# A nanobody against an Actinomycetes cupin domain-containing protein

The binder covers a surface made mostly of β-strands on a cupin domain-containing protein from Actinomycetes. This surface presents aromatic rings, a proline and accessible backbone groups, with a lysine in an adjoining loop. Nothing described here has been made or assayed; both the structures and the effects on binding are computed.

Target sequence: MSGLWRIGPEEGAEFPYKPADTDTFHVIEGEAELETPDGEKIEVVAGGIYSFPAGFTATWRTRSPFMKFFVVG

Starting nanobody sequence: QVQLQESGGGLVQAGGSLRLSCAASGFTDSDYFEGWYRQAPGKEREFVAWIDTDGDTWYADSVKGRFTISRDNAKNTVYLQMNSLKPEDTAVYYCARLIITSSGPKYYWGQGTQVTVSS

Predicted complex (target, then binder):
């Protein structure tokens, strides 16, 4: 599955992130932070390409209007 | 038709414990997160805890080791066990359900229950 995924200013800034399958994405706009349960912080920023395996667990914190193109699976 | 109903709030002395409950009805989704947020007077609503359908949990740093989220599937009810309570935990606690869609997260909120921790 692939597509554009975005969060606007009205959506919640913090929510759980746990992809059901490998989530590979290119950040087109904005930035966010992923914080793992043990406190490690990973920044995802415009221009970057990131991949997280199925079951990866973090808190997603949106820092700006955010858009990514993703491929799951 | 969808509803989230909190209960269990109240007044408790610092160091004490409370258990909040959130009963859900009318939801048909099979994959979702359930959790708690809180809002103190004059402050923004903040994340407290989430649980997913697999039983995985997420906690805010300020509550780790003191609060435990759990779920009773037979009752379709989520609990927040709050131990070692501090005056800083005083807030309205909101039950939430979160469904991740292709266009982003969608939140459903309860009405809130007041928790007051006196020193």
């Amino acid at each position: 599955m692939s597509g554009l995924w975005r969060i606007g200013p009205e959506e919640g800034a913090e929510f759980p992130y746990k992809p059901a399958d490998t989530d590979t994405f290119h950040v087109i706009e904005g930035e966010a932070e992923l914080e793992t349960p043990d406190g490690e912080k990973i920044e995802v920023v415009a221009g970057g390409i990131y991949s997280f395996p199925a079951g990866f667990t973090a808190t997603w914190r949106t820092r700006s209007p955010f858009m990514k193109f993703f491929v799951v699976g | 038709q969808v509803q989230l109903q909190e209960s269990g709030g109240g007044l408790v002395q610092a160091g004490g414990s409370l258990r909040l409950s959130c009963a859900a009805s009318g939801f048909t989704d099979s994959d979702y997160f359930e959790g708690w947020y809180r809002q103190a007077p004059g402050k923004e609503r903040e994340f407290v805890a989430w649980i997913d359908t697999d039983g995985d949990t997420w906690y805010a740093d300020s509550v780790k080791g003191r609060f435990t989220i759990s779920r009773d599937n037979a009752k379709n009810t989520v609990y927040l066990q709050m131990n070692s309570l501090k005056p800083e935990d005083t807030a309205v606690y909101y039950c939430a359900r979160l469904i991740i869609t292709s266009s982003g997260p969608k939140y459903y909120w309860g009405q809130g229950t007041q928790v007051t921790v006196s020193s």

Numbering runs sequentially along each chain and follows no antibody scheme. At the start, binder F33, W50, W58 and L98 gather around target P16, while binder D52, D54 and D56 form salt bridges with target K18. CDR3 lies against target W5 and F15. In the binder's framework, Y37 and F47 meet target E14, and D61 sits near the like-charged target E35. Each step is made on the working design, the best one so far, and compared with it.

## 1. D52Y

With D52Y in CDR2, predicted binding is weaker, and the mutation is dropped. The aspartate pairs with target K18, whereas the tyrosine variant cannot be placed reliably on the target. Losing the negative charge is a plausible cause, although the added bulk may also matter.

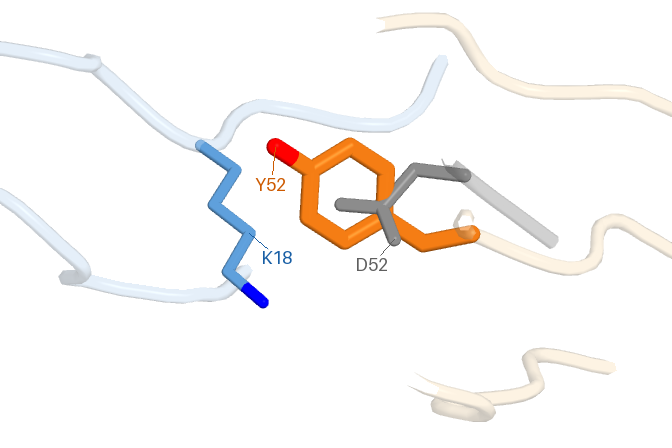
D52Y beside target K18, with the old side chain in gray, the new one in orange and the target in blue. Only one of the repeated predictions is pictured each time, with dashes for its possible hydrogen bonds; the discussion ignores those that don't recur across predictions.

## 2. D52E and G104W

Combining D52E in CDR2 with G104W in CDR3 gives a variant expected to be a weaker binder, so neither is kept. Beforehand, D52 pairs with target K18 and G104 grazes target W5 and R6; afterwards, the model finds no dependable arrangement. Glutamate may hold its charge too far out, or tryptophan may not fit where glycine does, but the two effects cannot be separated.

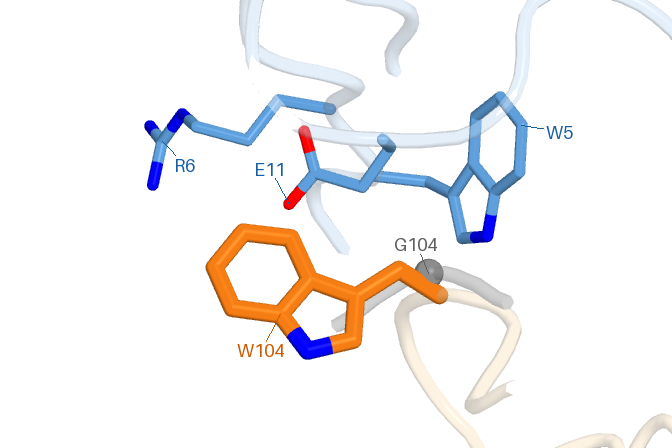
G104W with target W5, R6 and E11, shown with the variant laid onto the earlier design's pose.

## 3. P105Y

P105Y in CDR3 leaves predicted binding about the same, and proline stays. Proline rests against target W5 and F15. Tyrosine keeps the F15 contact and exchanges packing on W5 for a hydrogen bond to the backbone of target P16, apparently an even trade.

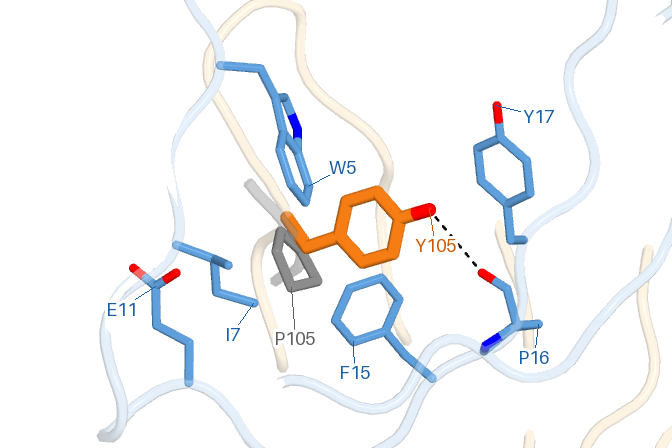
P105Y among target W5, I7, E11, F15, P16 and Y17.

## 4. Y107V

By the model, the CDR3 variant Y107V is about as likely to bind as the working design, which is retained. Tyrosine only skims target G12, E14 and F15, and valine only skims E11. Binder S103 gains a backbone-to-backbone hydrogen bond with target R6, without net benefit. The tyrosine ring seems to contribute little at this stage.

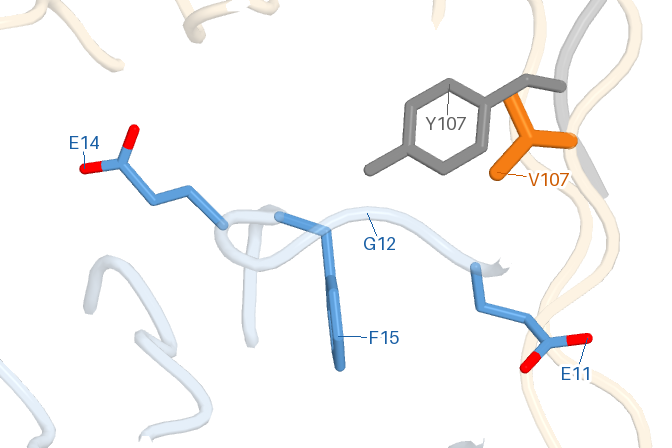
Y107V near target E11, G12, E14 and F15.

## 5. W50Q and D54S

Predicted binding is weaker when W50Q and D54S enter CDR2 together, and both are discarded. W50 offers a broad aromatic face to target P16, and D54 offers a negative charge to target K18. Glutamine and serine supply neither, and the variant's position on the target becomes uncertain. Either loss could be responsible.

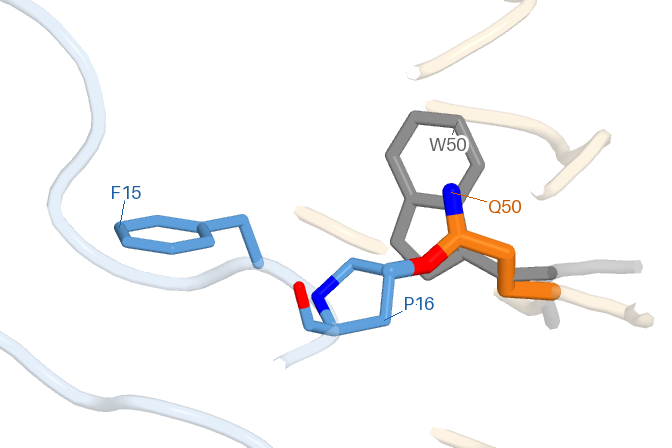
W50Q with target F15 and P16.

## 6. F33V

F33V in CDR1 makes the nanobody less likely to bind, by the model, so phenylalanine remains. Its ring lies against target P16, and no convincing complex emerges with valine. Aromatic faces pair well with proline rings, and the short, branched valine probably cannot reach as far.

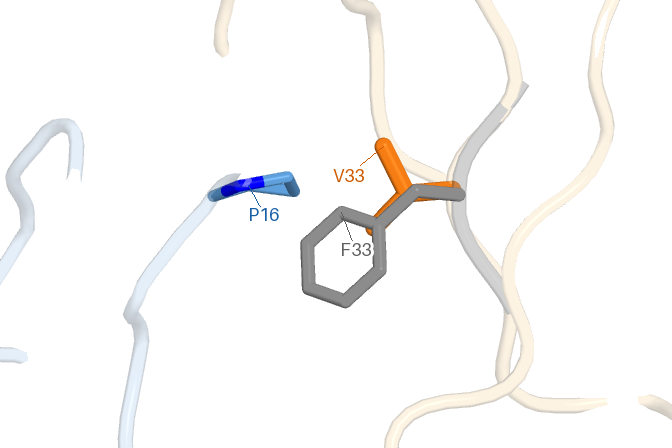
F33V next to target P16.

## 7. D56W

The CDR2 variant D56W is expected to be a weaker binder and is set aside. D56 forms a salt bridge with target K18, while the tryptophan variant has no well-defined binding geometry. As in step 1, a large neutral ring replaces a small acid, suggesting that this lysine is better served by compact, negatively charged neighbours.

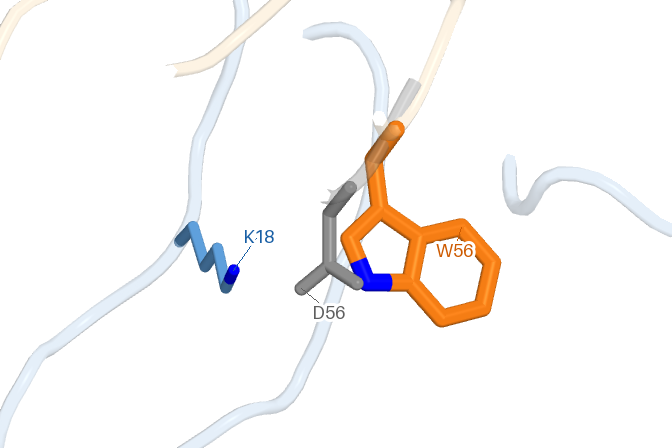
D56W next to target K18.

## 8. S103T

With S103T in CDR3, predicted binding is stronger, and the mutation joins the working design. Serine makes only glancing contact with target R6, while threonine brushes L4, W5 and R6. These light contacts do not clearly explain the gain. Threonine's preference for extended backbone conformations may help the loop lie along the target strand.

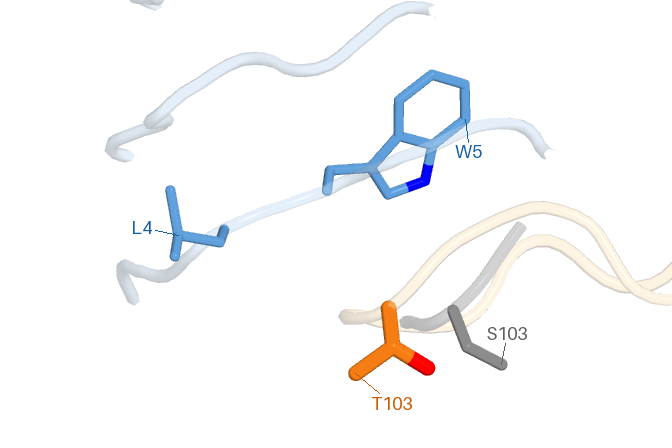
S103T alongside target L4 and W5.

## 9. P105L

P105L in CDR3 is expected to give a stronger binder and is carried forward. In the working design, proline now contacts target W5 and I7. Leucine covers both and also reaches F15, while the backbone of binder G104 gains a hydrogen bond to target W5. The longer nonpolar side chain may fit this patch better, and a backbone freed from the proline ring may also help.

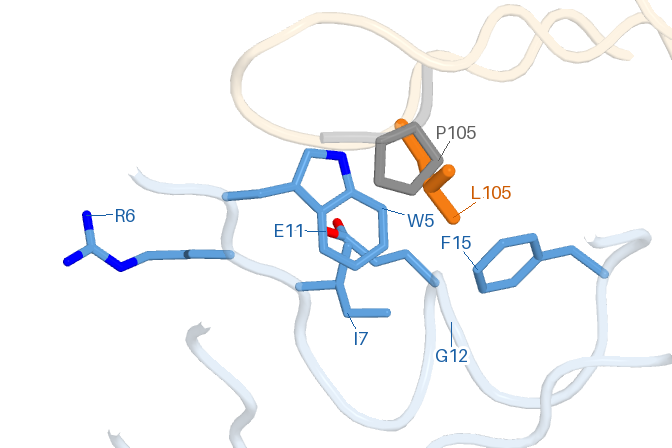
P105L among target W5, R6, I7, E11, G12 and F15.

## 10. K106R

Predicted binding is essentially unchanged by K106R in CDR3, so lysine stays. Neither residue makes lasting contact with the target, and both are positively charged, which probably leaves the interface undisturbed.

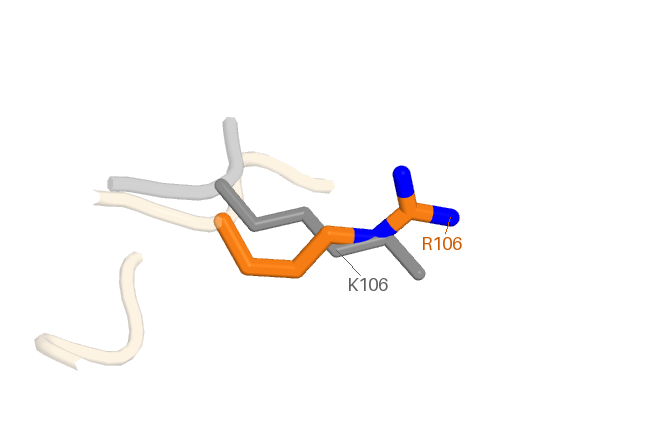
K106R, with no target residue near enough to be drawn.

## 11. L105N

The CDR3 variant L105N is, by the model, about as likely to bind, and the working design keeps leucine. Of target W5, I7 and F15, asparagine packs against only F15, and the hydrogen bond from binder G104 to target W5 disappears. Binder S102 newly meets target M1, which may compensate. A nonpolar side chain at position 105 thus appears not to be essential.

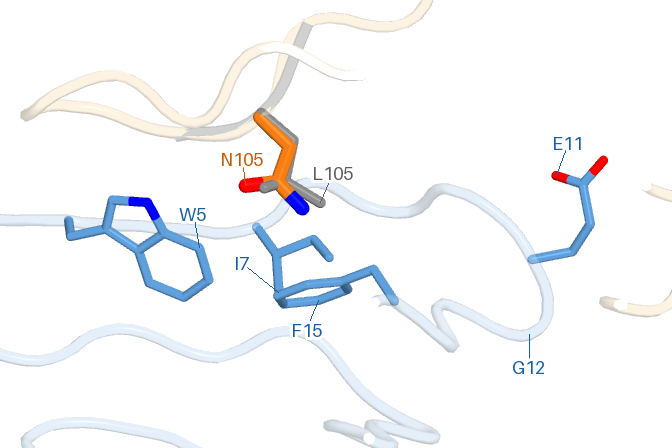
L105N with target W5, I7, E11, G12 and F15.

## 12. W58F

W58F in CDR2 makes predicted binding much weaker and is rejected. Tryptophan spans target P16, K18 and T57 and hydrogen bonds to the backbone of A58. Phenylalanine, which is smaller and has no ring NH, keeps only the P16 and T57 contacts. Binder I100 also loses its packing against target F15. Both the breadth of the indole and its hydrogen bond are likely to matter.

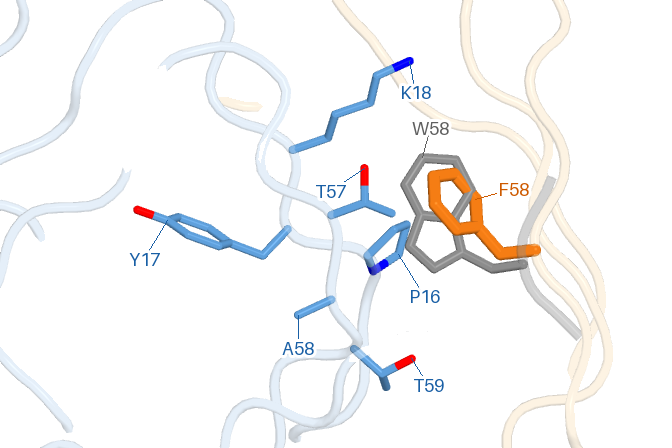
W58F with target P16, Y17, K18, T57, A58 and T59.

## 13. L105H

With L105H in CDR3, the nanobody is expected to be a much weaker binder, so leucine remains. Histidine still touches target W5 and F15 but gives up I7. Elsewhere, binder I100 loses its packing on target F15, and hydrogen bonds vanish between binder T101 and target W5 and between binder Y107 and target E11. Since asparagine and tyrosine are tolerated here in earlier steps, neither polarity nor size alone explains the result. Histidine seems to unsettle the wider loop.

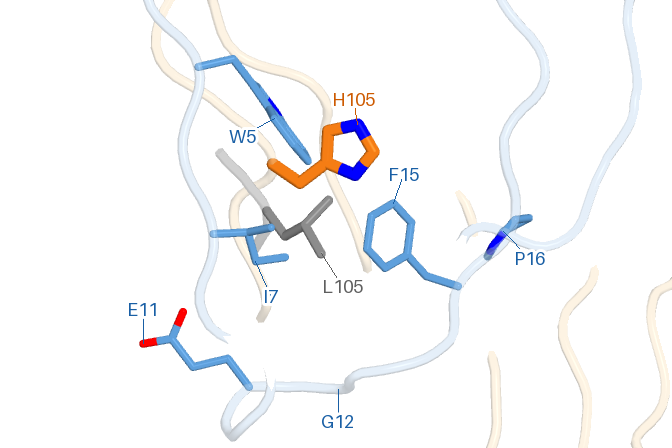
L105H among target W5, I7, E11, G12, F15 and P16.

## 14. I100Y and T101L

Together, I100Y and T101L in CDR3 make predicted binding stronger, and both enter the working design. Tyrosine preserves isoleucine's contacts with target W5 and F15 and adds a hydrogen bond to the P16 backbone. Binder position 101 bonds to target W5 through its backbone with either side chain. A ring that both packs and hydrogen bonds is an appealing explanation, but neither mutation is tried alone, so the gain belongs to the pair.

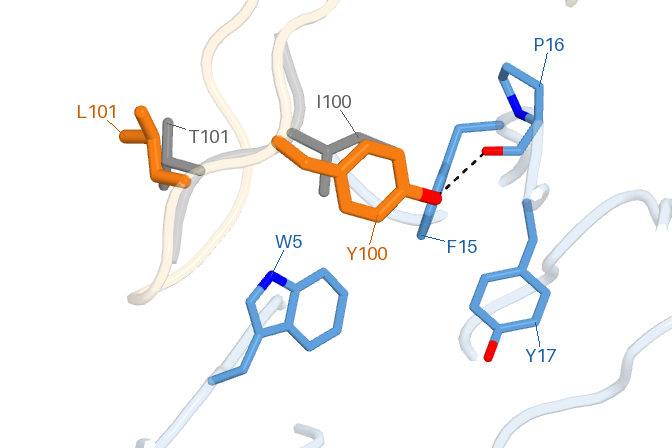
I100Y and T101L with target W5, F15, P16 and Y17.

## 15. Y100W and L105K

The model makes a variant carrying Y100W and L105K in CDR3 far less likely to bind, and neither mutation is kept. Tryptophan retains tyrosine's contacts and adds target Y17. Lysine holds on to target I7 and F15 but loses W5, and binder Y107 loses both its packing and its hydrogen bond with target E11. A charge on this nonpolar patch may be costly, or the larger ring may shift the loop.

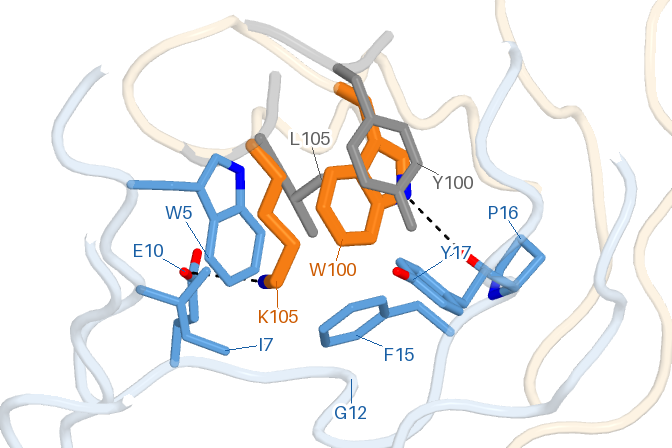
Y100W and L105K among target W5, I7, E10, G12, F15, P16 and Y17.

## 16. W58L and Y100I

Predicted binding is much weaker with W58L in CDR2 and Y100I in CDR3, leaving the working design as it is. No trustworthy complex is found. Neither new side chain can replace the hydrogen bonds from binder W58 and Y100 to the backbones of target A58 and P16. Isoleucine is tolerated at position 100 earlier, so step 12 casts suspicion on W58L, although this step does not isolate it.

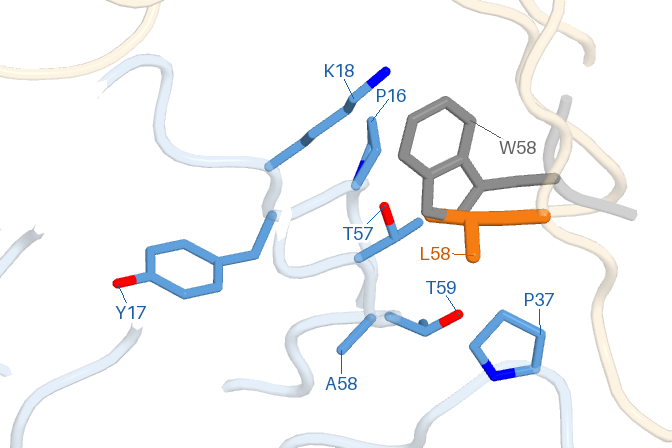
W58L with target P16, Y17, K18, P37, T57, A58 and T59.

## The final design

The best design overall comes from step 14 and carries I100Y, T101L, S103T and P105L, all in CDR3. Its predicted binding is much stronger than that of the starting nanobody, and its interface is modelled with moderate confidence.

Final sequence: QVQLQESGGGLVQAGGSLRLSCAASGFTDSDYFEGWYRQAPGKEREFVAWIDTDGDTWYADSVKGRFTISRDNAKNTVYLQMNSLKPEDTAVYYCARLIYLSTGLKYYWGQGTQVTVSS

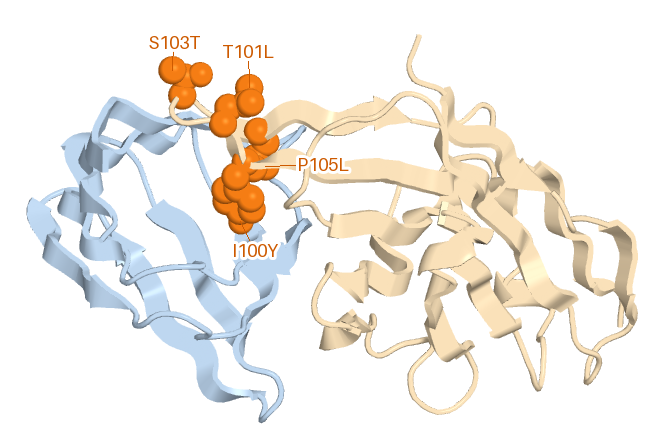
The whole final complex, with the target in pale blue, the binder in pale orange and the side chains that differ from the start as orange spheres.

## What this target wants from a binder

The predictions favor aromatic side chains around target P16, supplied by binder F33, W50 and W58, and aspartates at binder positions 52, 54 and 56 around target K18. The case is clearest for W58, where even phenylalanine falls far short; W50 and D54 are only changed together. Shrinking these rings or replacing the acids with bulky neutral residues is disfavored.

In CDR3, the predictions favor covering target W5, I7 and F15 with uncharged side chains, here Y100 (introduced with L101) and L105. They also prefer threonine to serine at 103, within a stretch where the backbones of binder L101, T103 and G104 hydrogen bond to target W5 and R6. Binder position 105 tolerates asparagine, but histidine there is best avoided, as is lysine combined with W100. Positions 106 and 107 accept the mutations tried without predicted gain.